# A nanobody against a Flavobacterium GldM C-terminal domain-containing protein

The target is the gliding motility-associated protein GldM C-terminal domain-containing protein of Flavobacterium, possibly a single domain of it: MKRILYIFLCLPLLHFSQKKDCIYDFEEKTDSTYIKATNGKLMYEKVFGNSKEFIQFKLINNNGIPTLEFQQIQKSQDFIPVRCFNNKSKVILQLEDGKIISLISAVEDVCSNLTYIDSEKSNIRILNAYFLFTKTNYESLKKSRITVMRVHYAGESKDYIISDELQSEILNERVKPSLYFIENLECIE

The starting binder is a 124-residue nanobody: QVQLQESGGGLVQAGGSLRLSCAASGRTGTLFAMGWFRQAPGKEREFVAAVILSVGITYYADSVKGRFTISRDNAKNTVFLQMNSLKPEDTAVYYCAGRVLPDPLRSVEDADYWGKGTQVTVSS

Computed backbone of the complex, before any changes:
């Protein structure tokens, strides 16, 4: 007769077991596979004339391997030069506490595709790639804001200022890119 | 394994307006873009409008630009097509389409998922 009491005692604990509200694009668990991916967050936006550039991050847990998905979207009425990643490519993050963190490419060769939209008289380029954390840099990212992101593309490097607050002109959306890893890395744990 | 379900089709007089909805279910987070195509009797399925879901970039076929507006509600995994100033030549079955690959959705070959379609009829 004491089995019913244990069931009722468990219910209140479930109501207090709240975690940060994480939003996932998908989550899949099988006997041999566990994958979850967070929703995209805007990290960088540049709007100049008819040209627009966006960088978004997603976090993925791929069978215990933390992975960054880097997505860059460019739109312009002008020509957009190709950008590529190779297996030597990196995302380098300067933290507010002075640490420099490198994430290494998980892709061999990927280049942005060029698509022309005739009705818009515009070009679109999309570059999507994956980068790996190391154990030591993963924990450092949870403790300090990002200030600058340097991306080593194949054949070029570019610096991106990562702001404390970004108001998207096009998306009418407010985000805090400098806090990205502090706020979101726990979602893939 | 994404499912797309259109709604909002019907009969409308020329000059009128209609709003189509497409609800996505299943692994909707894998979608890069969603859009609308249409097929009139005896014609090939043609592109109408699309949106890149992450950044809200929209684009349109010339024949509908300025009259149709595509929009998204990512919280509900739903895309809308507001059709204004409708003409008899807009009469077609309208299909919702989804694309997984991170490239623009522009042609029938680009779509990975299709809805069953909803009929729009514009009377003169």
């Amino acid at each position: 007769m004491k089995r019913i009491l244990y069931i009722f005692l468990c219910l209140p604990l479930l109501h207090f077991s709240q975690k940060k509200d994480c939003i996932y694009d998908f989550e899949e668990k099988t006997d041999s596979t566990y994958i979850k991916a967070t929703n995209g967050k805007l990290m960088y936006e540049k709007v100049f004339g008819n040209s627009k550039e966006f960088i978004q991050f997603k976090l993925i847990n791929n069978n215990g391997i933390p992975t960054l998905e880097f997505q860059q979207i460019q739109k312009s009425q002008d020509f957009i030069p190709v950008r590529c990643f190779n297996n030597k490519s990196k995302v380098i993050l300067q933290l507010e506490d002075g640490k420099i963190i490198s994430l290494i490419s998980a892709v061999e060769d990927v280049c942005s595709n060029l698509t022309y939209i005739d009705s818009e008289k515009s070009n679109i380029r999309i570059l999507n790639a994956y980068f790996l954390f190391t154990k030591t840099n993963y924990e450092s990212l949870k403790k300090s804001r990002i200030t600058v992101m340097r991306v080593h593309y194949a054949g070029e490097s570019k610096d991106y200022i990562i702001s404390d607050e970004l108001q998207s002109e096009i998306l009418n959306e407010r985000v805090k890119p400098s806090l990205y890893f502090i706020e979101n890395l726990e979602c893939i744990e | 394994q994404v499912q797309l379900q259109e709604s909002g089709g019907g009969l409308v007089q020329a000059g009128g307006s209609l709003r189509l909805s497409c609800a996505a279910s299943g692994r909707t987070g894998t979608l890069f873009a969603m859009g609308w195509f249409r097929q009139a009797p005896g014609k090939e399925r043609e592109f109408v409008a699309a949106v890149i879901l992450s950044v809200g970039i929209t684009y349109y076929a010339d024949s509908v630009k300025g009259r149709f507006t595509i929009s998204r509600d990512n919280a509900k995994n739903t895309v809308f097509l507001q059709m204004n100033s409708l003409k008899p030549e807009d009469t077609a079955v309208y299909y919702c389409a989804g694309r997984v690959l991170p490239d623009p959705l522009r042609s029938v070959e680009d779509a990975d998922y299709w809805g069953k379609g909803t009929q729009v009829t514009v009377s003169s």

The site lies mostly on target strands, including Phe54, Gln56, Ile73, Lys75, Ile117, Ile124 and Ile126. It extends to the helical stretch Asp118 to Glu120 and a loop bearing Leu171. Residues are numbered sequentially along each chain, not by an antibody scheme. Every structure and effect on binding described here is computed rather than measured.

## CDR1 and CDR2 at the rim

T30I replaces a CDR1 threonine that only grazes target Asp25 and Phe26. The result is a predicted loss. The isoleucine rests against Phe26, but binder Pro104 loses contact with target Ile124, so the local gain may come at the cost of fit elsewhere.

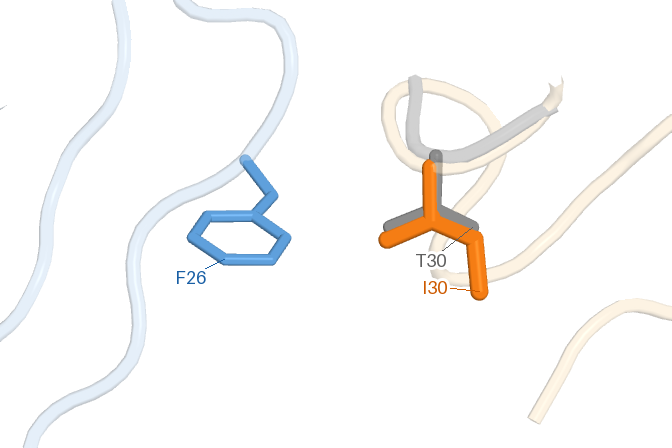
Close-up of T30I with target Phe26, showing the old side chain in gray, the new one in orange and the target in blue. Only one of the repeated predictions is pictured each time, with dashes for its possible hydrogen bonds; the text follows the consensus of the predictions, so the two can differ.

T58A trims a CDR2 threonine in faint contact with target Lys75 and Glu120. Predicted binding is essentially unchanged, and the edit is not kept. Alanine still brushes Lys75, suggesting that this side chain contributes little.

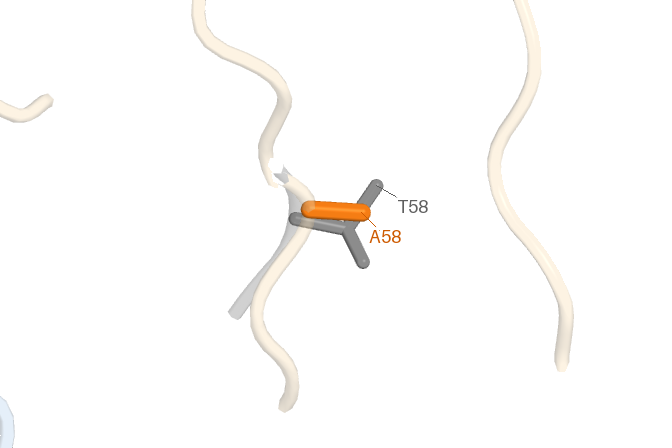
Close-up of T58A, with no target residue near enough to be drawn.

G56L adds a side chain where a CDR2 glycine scarcely reaches target Leu171. The modelled interface improves greatly, making this the best design so far. The two leucines pack together, probably burying nonpolar surface that glycine left exposed. The side chain of binder Ser54 also gains a hydrogen bond to target Gln56.

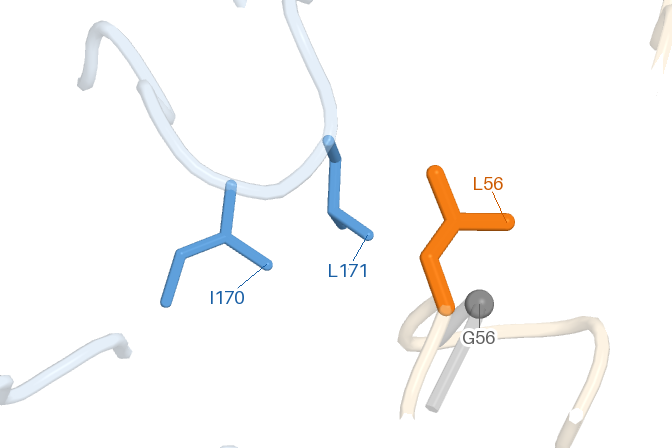
Close-up of G56L with target Ile170 and Leu171.

## The face around target Ile73

F32Y/L56G adds a hydroxyl to the CDR1 ring lying on target Ile73 and Ile126, and removes the leucine touching target Leu171. A large predicted loss follows, with no reliable placement of the nanobody. Giving up the leucine presumably hurts, but the starting design docks without it, which casts suspicion on the tyrosine too.

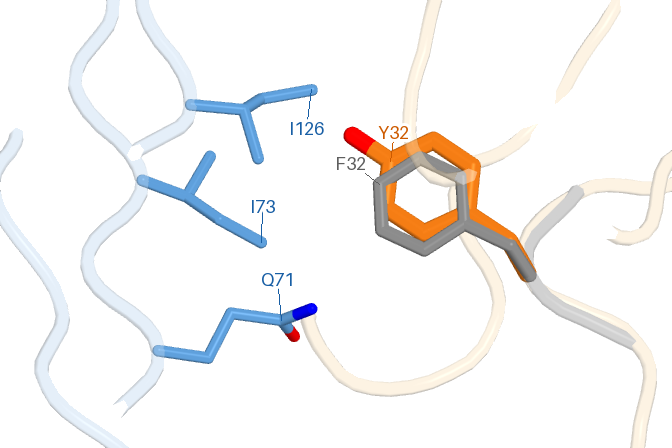
Close-up of F32Y, laid onto the earlier design's pose, with target Gln71, Ile73 and Ile126.

F32Y/V55T pairs the same ring edit with a change to the CDR2 valine that contacts target Phe54 and Ile73. This variant is expected to be a much weaker binder, and its pose is uncertain. Both edits bring hydroxyls to a hydrophobic patch, where burying them may be costly, though their shares cannot be separated.

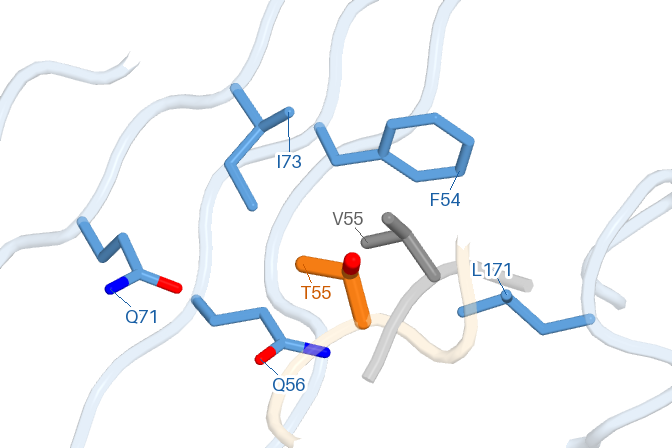
Close-up of V55T with target Phe54, Gln56, Gln71, Ile73 and Leu171.

I57R swaps out the CDR2 isoleucine nestled against target Phe54 and Lys75. The modelled interface deteriorates sharply, leaving no trustworthy pose. A long, positively charged side chain plausibly fits poorly here, especially beside a lysine.

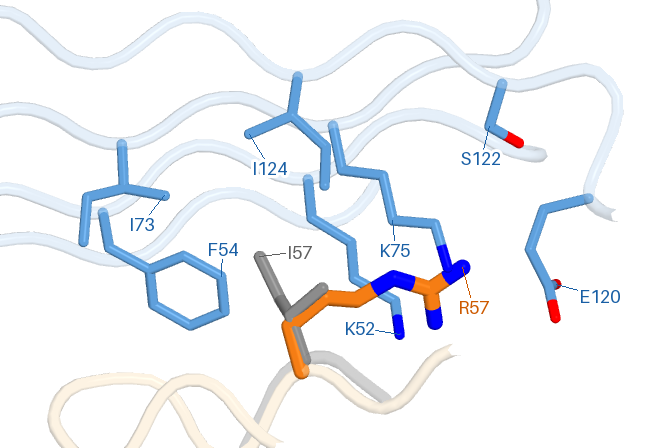
Close-up of I57R, laid onto the earlier design's pose, with target Lys52, Phe54, Ile73, Lys75, Glu120 and Ile124.

I57W puts a large aromatic in place of that isoleucine, again beside target Phe54 and Lys75. The predicted loss is large. Tryptophan keeps Lys75 and reaches target Ile117, Glu120 and Ile124, but leaves Phe54. Although new hydrogen bonds form elsewhere, binder Ser54 loses its side-chain bond to target Gln56, and binder Asp62 and Pro104 lose packing. Both replacements suggest that the space suits something of isoleucine's size.

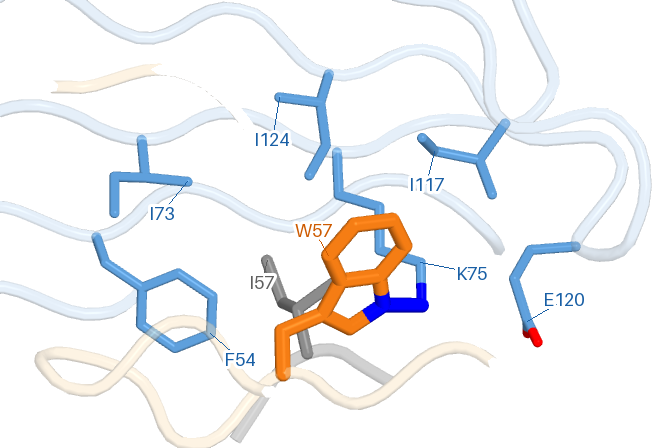
Close-up of I57W with target Phe54, Ile73, Lys75, Ile117, Glu120 and Ile124.

## Small side chains across the CDRs

T30S removes a methyl from the CDR1 threonine, which in the best design so far leans on target Phe26. The modelled interface holds steady, and the edit is set aside. Serine only skims target Asp25, so the Phe26 contact appears dispensable.

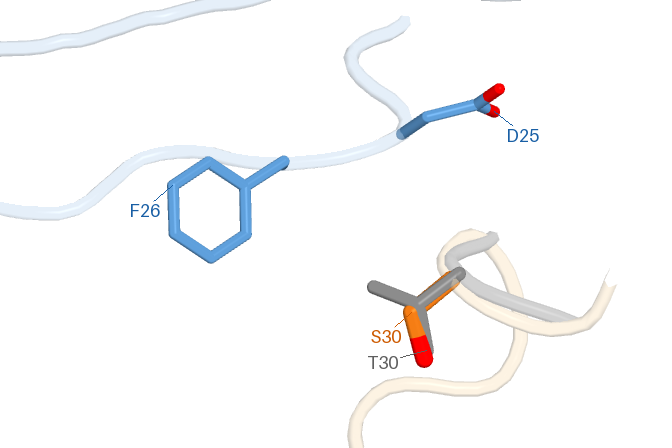
Close-up of T30S with target Asp25 and Phe26.

P102W replaces a CDR3 proline lightly touching target Gln71 and Ile126. The variant is expected to bind far more weakly. Tryptophan does meet target Asn128 and Tyr130, so contacts alone do not explain this. Proline may be needed to shape the loop, or the ring may be too bulky.

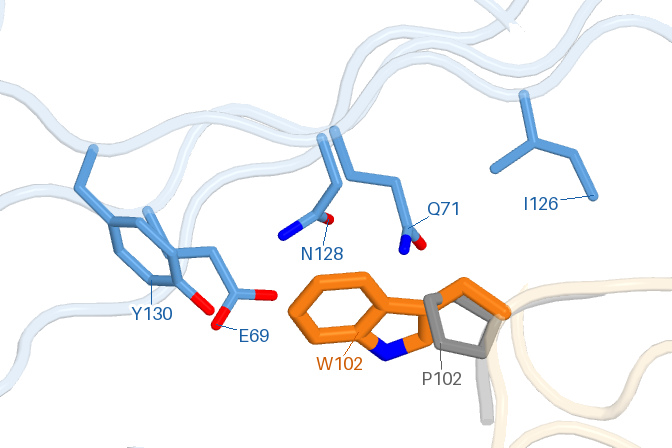
Close-up of P102W with target Glu69, Gln71, Ile126, Asn128 and Tyr130.

S54G strips the side chain from a CDR2 serine that hydrogen-bonds to target Gln56 through both backbone and hydroxyl. This brings a large predicted loss. Only the backbone bond survives, which points to a role for the hydroxyl, and glycine may also loosen the loop.

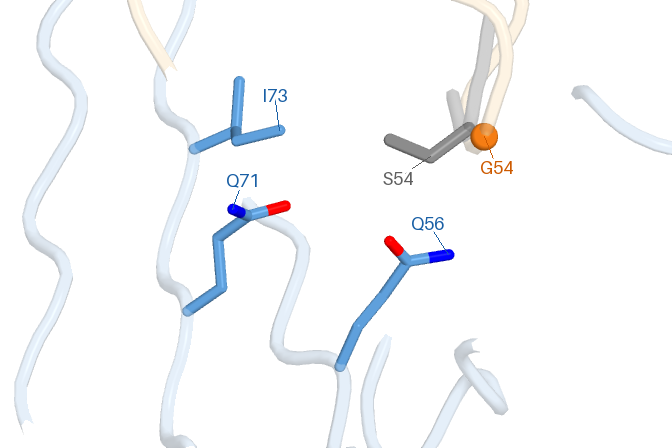
Close-up of S54G with target Gln56, Gln71 and Ile73.

## The target's Thr115 to Glu120 stretch and its neighbours

T30S/R106Y combines the edit beside target Phe26 with replacement of a CDR3 arginine that lies along target Thr115 and Ile117 and bonds to the Tyr116 backbone. There is a predicted gain, and both edits join G56L in the best design so far. Binder Ser30 again just brushes target Asp25, while the tyrosine covers Ile117 and hydrogen-bonds to the target Asp118 backbone. Since T30S alone is neutral, the tyrosine is the likely source.

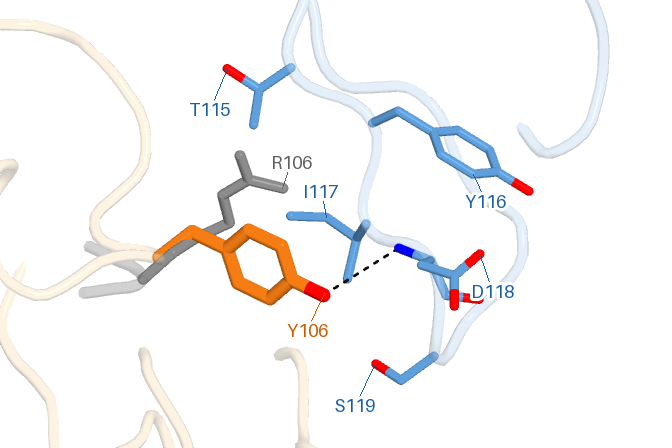
Close-up of R106Y with target Thr115, Tyr116, Ile117, Asp118 and Ser119.

Y106F removes the hydroxyl from that tyrosine, which touches target Ile117 and bonds to Asp118. The modelled interface deteriorates. The ring stays on Ile117, but the hydrogen bond disappears, as do the backbone bond from binder Thr58 to target Lys75 and the packing of binder Tyr59 and Pro104 against target Ile124. The hydroxyl seems to help seat the wider interface.

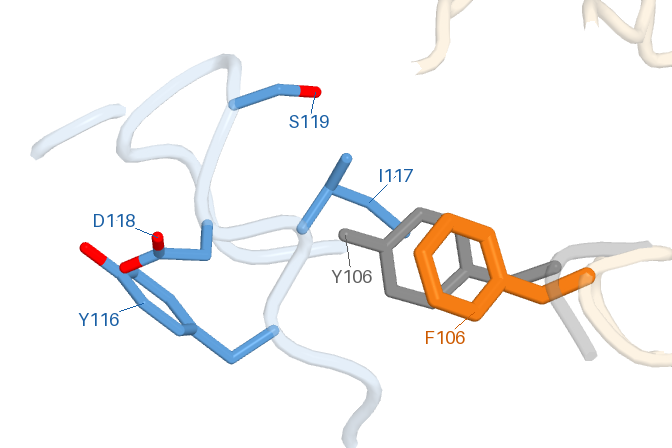
Close-up of Y106F with target Tyr116, Ile117, Asp118 and Ser119.

F32Y/P102L alters the CDR1 ring on target Ile73 and Ile126 and the CDR3 proline, now against target Asn128. A much weaker binder is predicted, with no dependable pose. Either edit could be responsible: every variant carrying Tyr32 loses its pose, and the other replacement of Pro102 also fares badly.

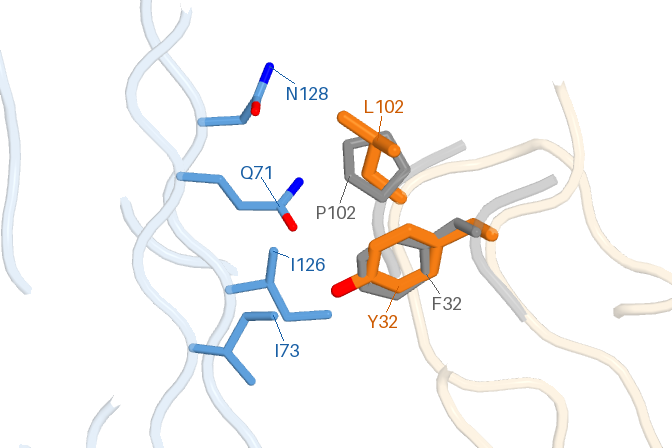
Close-up of F32Y/P102L with target Gln71, Ile73, Ile126 and Asn128.

Y59F takes the hydroxyl off a CDR2 tyrosine spanning target Ile117, Glu120 and Ile124. The outcome is a predicted loss. Phenylalanine keeps the isoleucines but not Glu120, and the bonds from binder Thr58 to target Lys75 and binder Tyr106 to target Asp118 vanish. A polar tip probably suits this boundary between hydrophobic and charged surface.

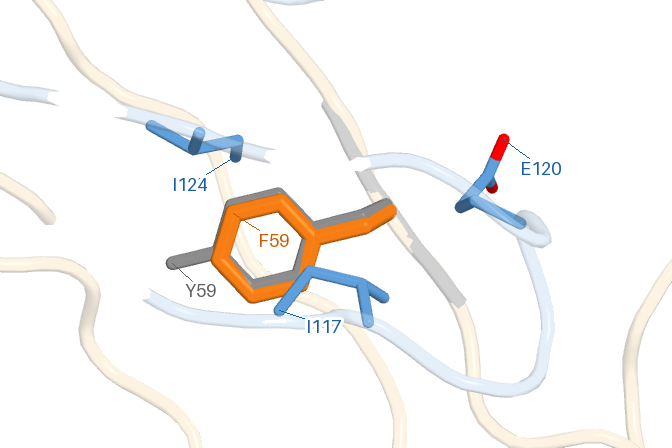
Close-up of Y59F with target Ile117, Glu120 and Ile124.

## Polar contacts and the outer loop

R27K/S54D changes a CDR1 arginine resting on target Phe26 and the CDR2 serine bonded to target Gln56. This variant is expected to be a weaker binder. The lysine forms a salt bridge with target Glu28, while the aspartate loses the Gln56 bond and sits near the like-charged target Asp25. The aspartate is the likelier cause, though neither edit is tested alone.

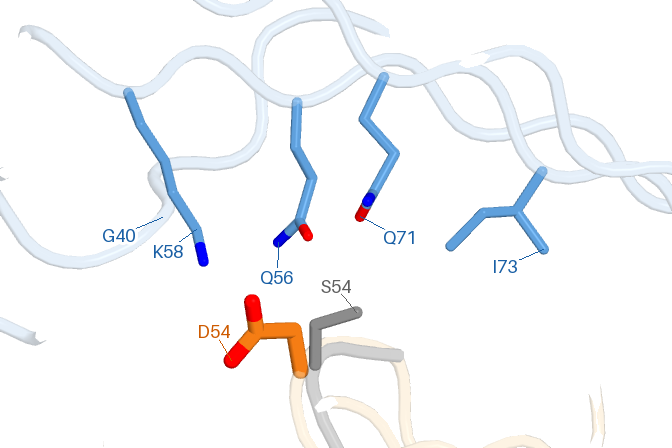
Close-up of S54D with target Gly40, Gln56, Lys58, Gln71 and Ile73.

S54L makes the serine bonded to target Gln56 larger and nonpolar. The modelled interface deteriorates badly. Leucine presses against Gln56 without a hydrogen bond, and binder Tyr106 loses its bond to target Asp118. Together, the edits at this position suggest a need for a small, neutral hydrogen-bonding group.

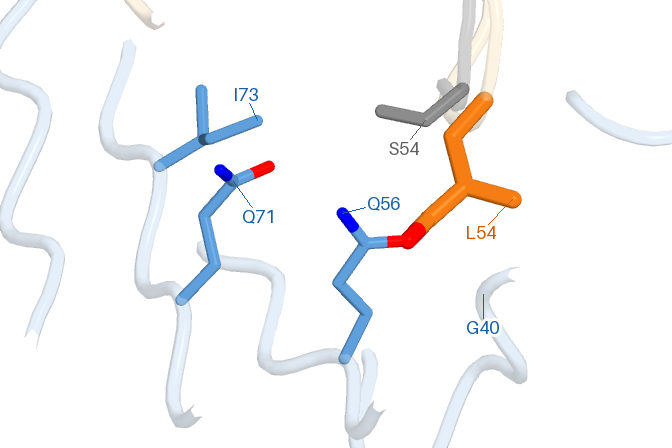
Close-up of S54L with target Gly40, Gln56, Gln71 and Ile73.

D103R reverses the charge of a CDR3 aspartate that hydrogen-bonds to target Asn113. A stronger binder is predicted, and this becomes the best design so far. Arginine lies against Asn113 in place of the bond, and binder Arg27 regains its salt bridge with target Glu28. The target's acidic residues may favor the added positive charge, but the local contacts do not settle the reason.

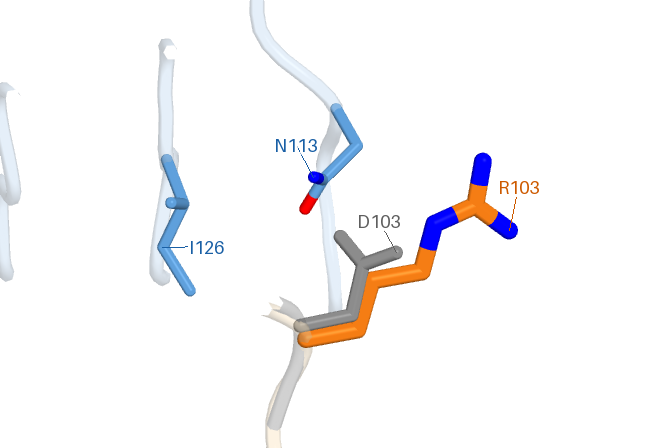
Close-up of D103R with target Asn113 and Ile126.

L56K puts a charge on the CDR2 position that meets target Leu171. Predicted binding weakens, so leucine stays. Lysine still reaches Leu171, but its flexible, charged side chain is probably a poorer partner for a nonpolar surface.

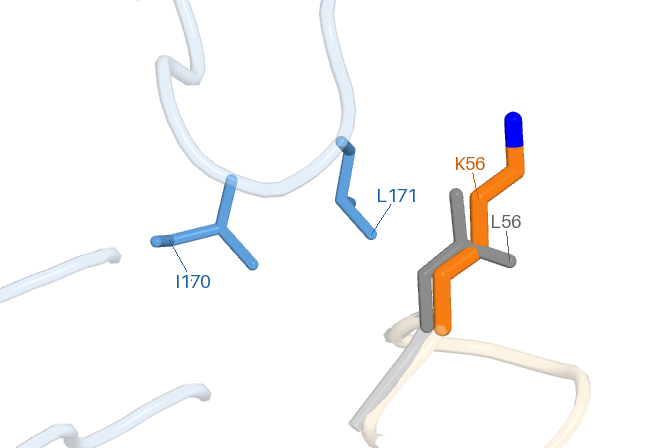
Close-up of L56K with target Ile170 and Leu171.

## The assembled interface

The best design overall carries T30S/G56L/D103R/R106Y. Its interface is modelled with confidence, and it is expected to be a far stronger binder than the start.

Its sequence is: QVQLQESGGGLVQAGGSLRLSCAASGRTGSLFAMGWFRQAPGKEREFVAAVILSVLITYYADSVKGRFTISRDNAKNTVFLQMNSLKPEDTAVYYCAGRVLPRPLYSVEDADYWGKGTQVTVSS

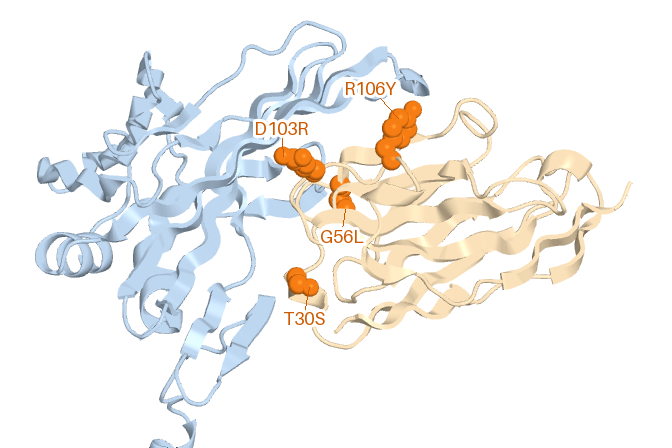
The whole final complex, with the target in pale blue, the binder in pale orange and side chains that differ from the start as orange spheres.

## What this target wants

The predictions favor a closely fitted hydrophobic centre. Binder Phe32, Val55, Ile57 and Pro104 cover target Phe54, Ile73, Ile124 and Ile126, and binder Leu56 extends that cover to target Leu171, where leucine outperforms both glycine and lysine.

Around this centre, they favor specific hydroxyls on the binder: Ser54 for target Gln56, and Tyr59 and Tyr106 where target Ile117 meets the Asp118 to Glu120 stretch. In CDR3, proline is preferred at 102 and arginine over aspartate at 103. Binder position 30 accepts serine or threonine, and 58 tolerates alanine.

On the binder, the predictions argue against bulk or positive charge at 57, tryptophan at 102, isoleucine at 30, and removing the hydroxyl at 54, 59 or 106. Tyrosine at 32 also looks risky, although it appears only alongside other edits. Extra contact is not enough in itself, since several larger side chains touch more of the target and still bring a predicted loss.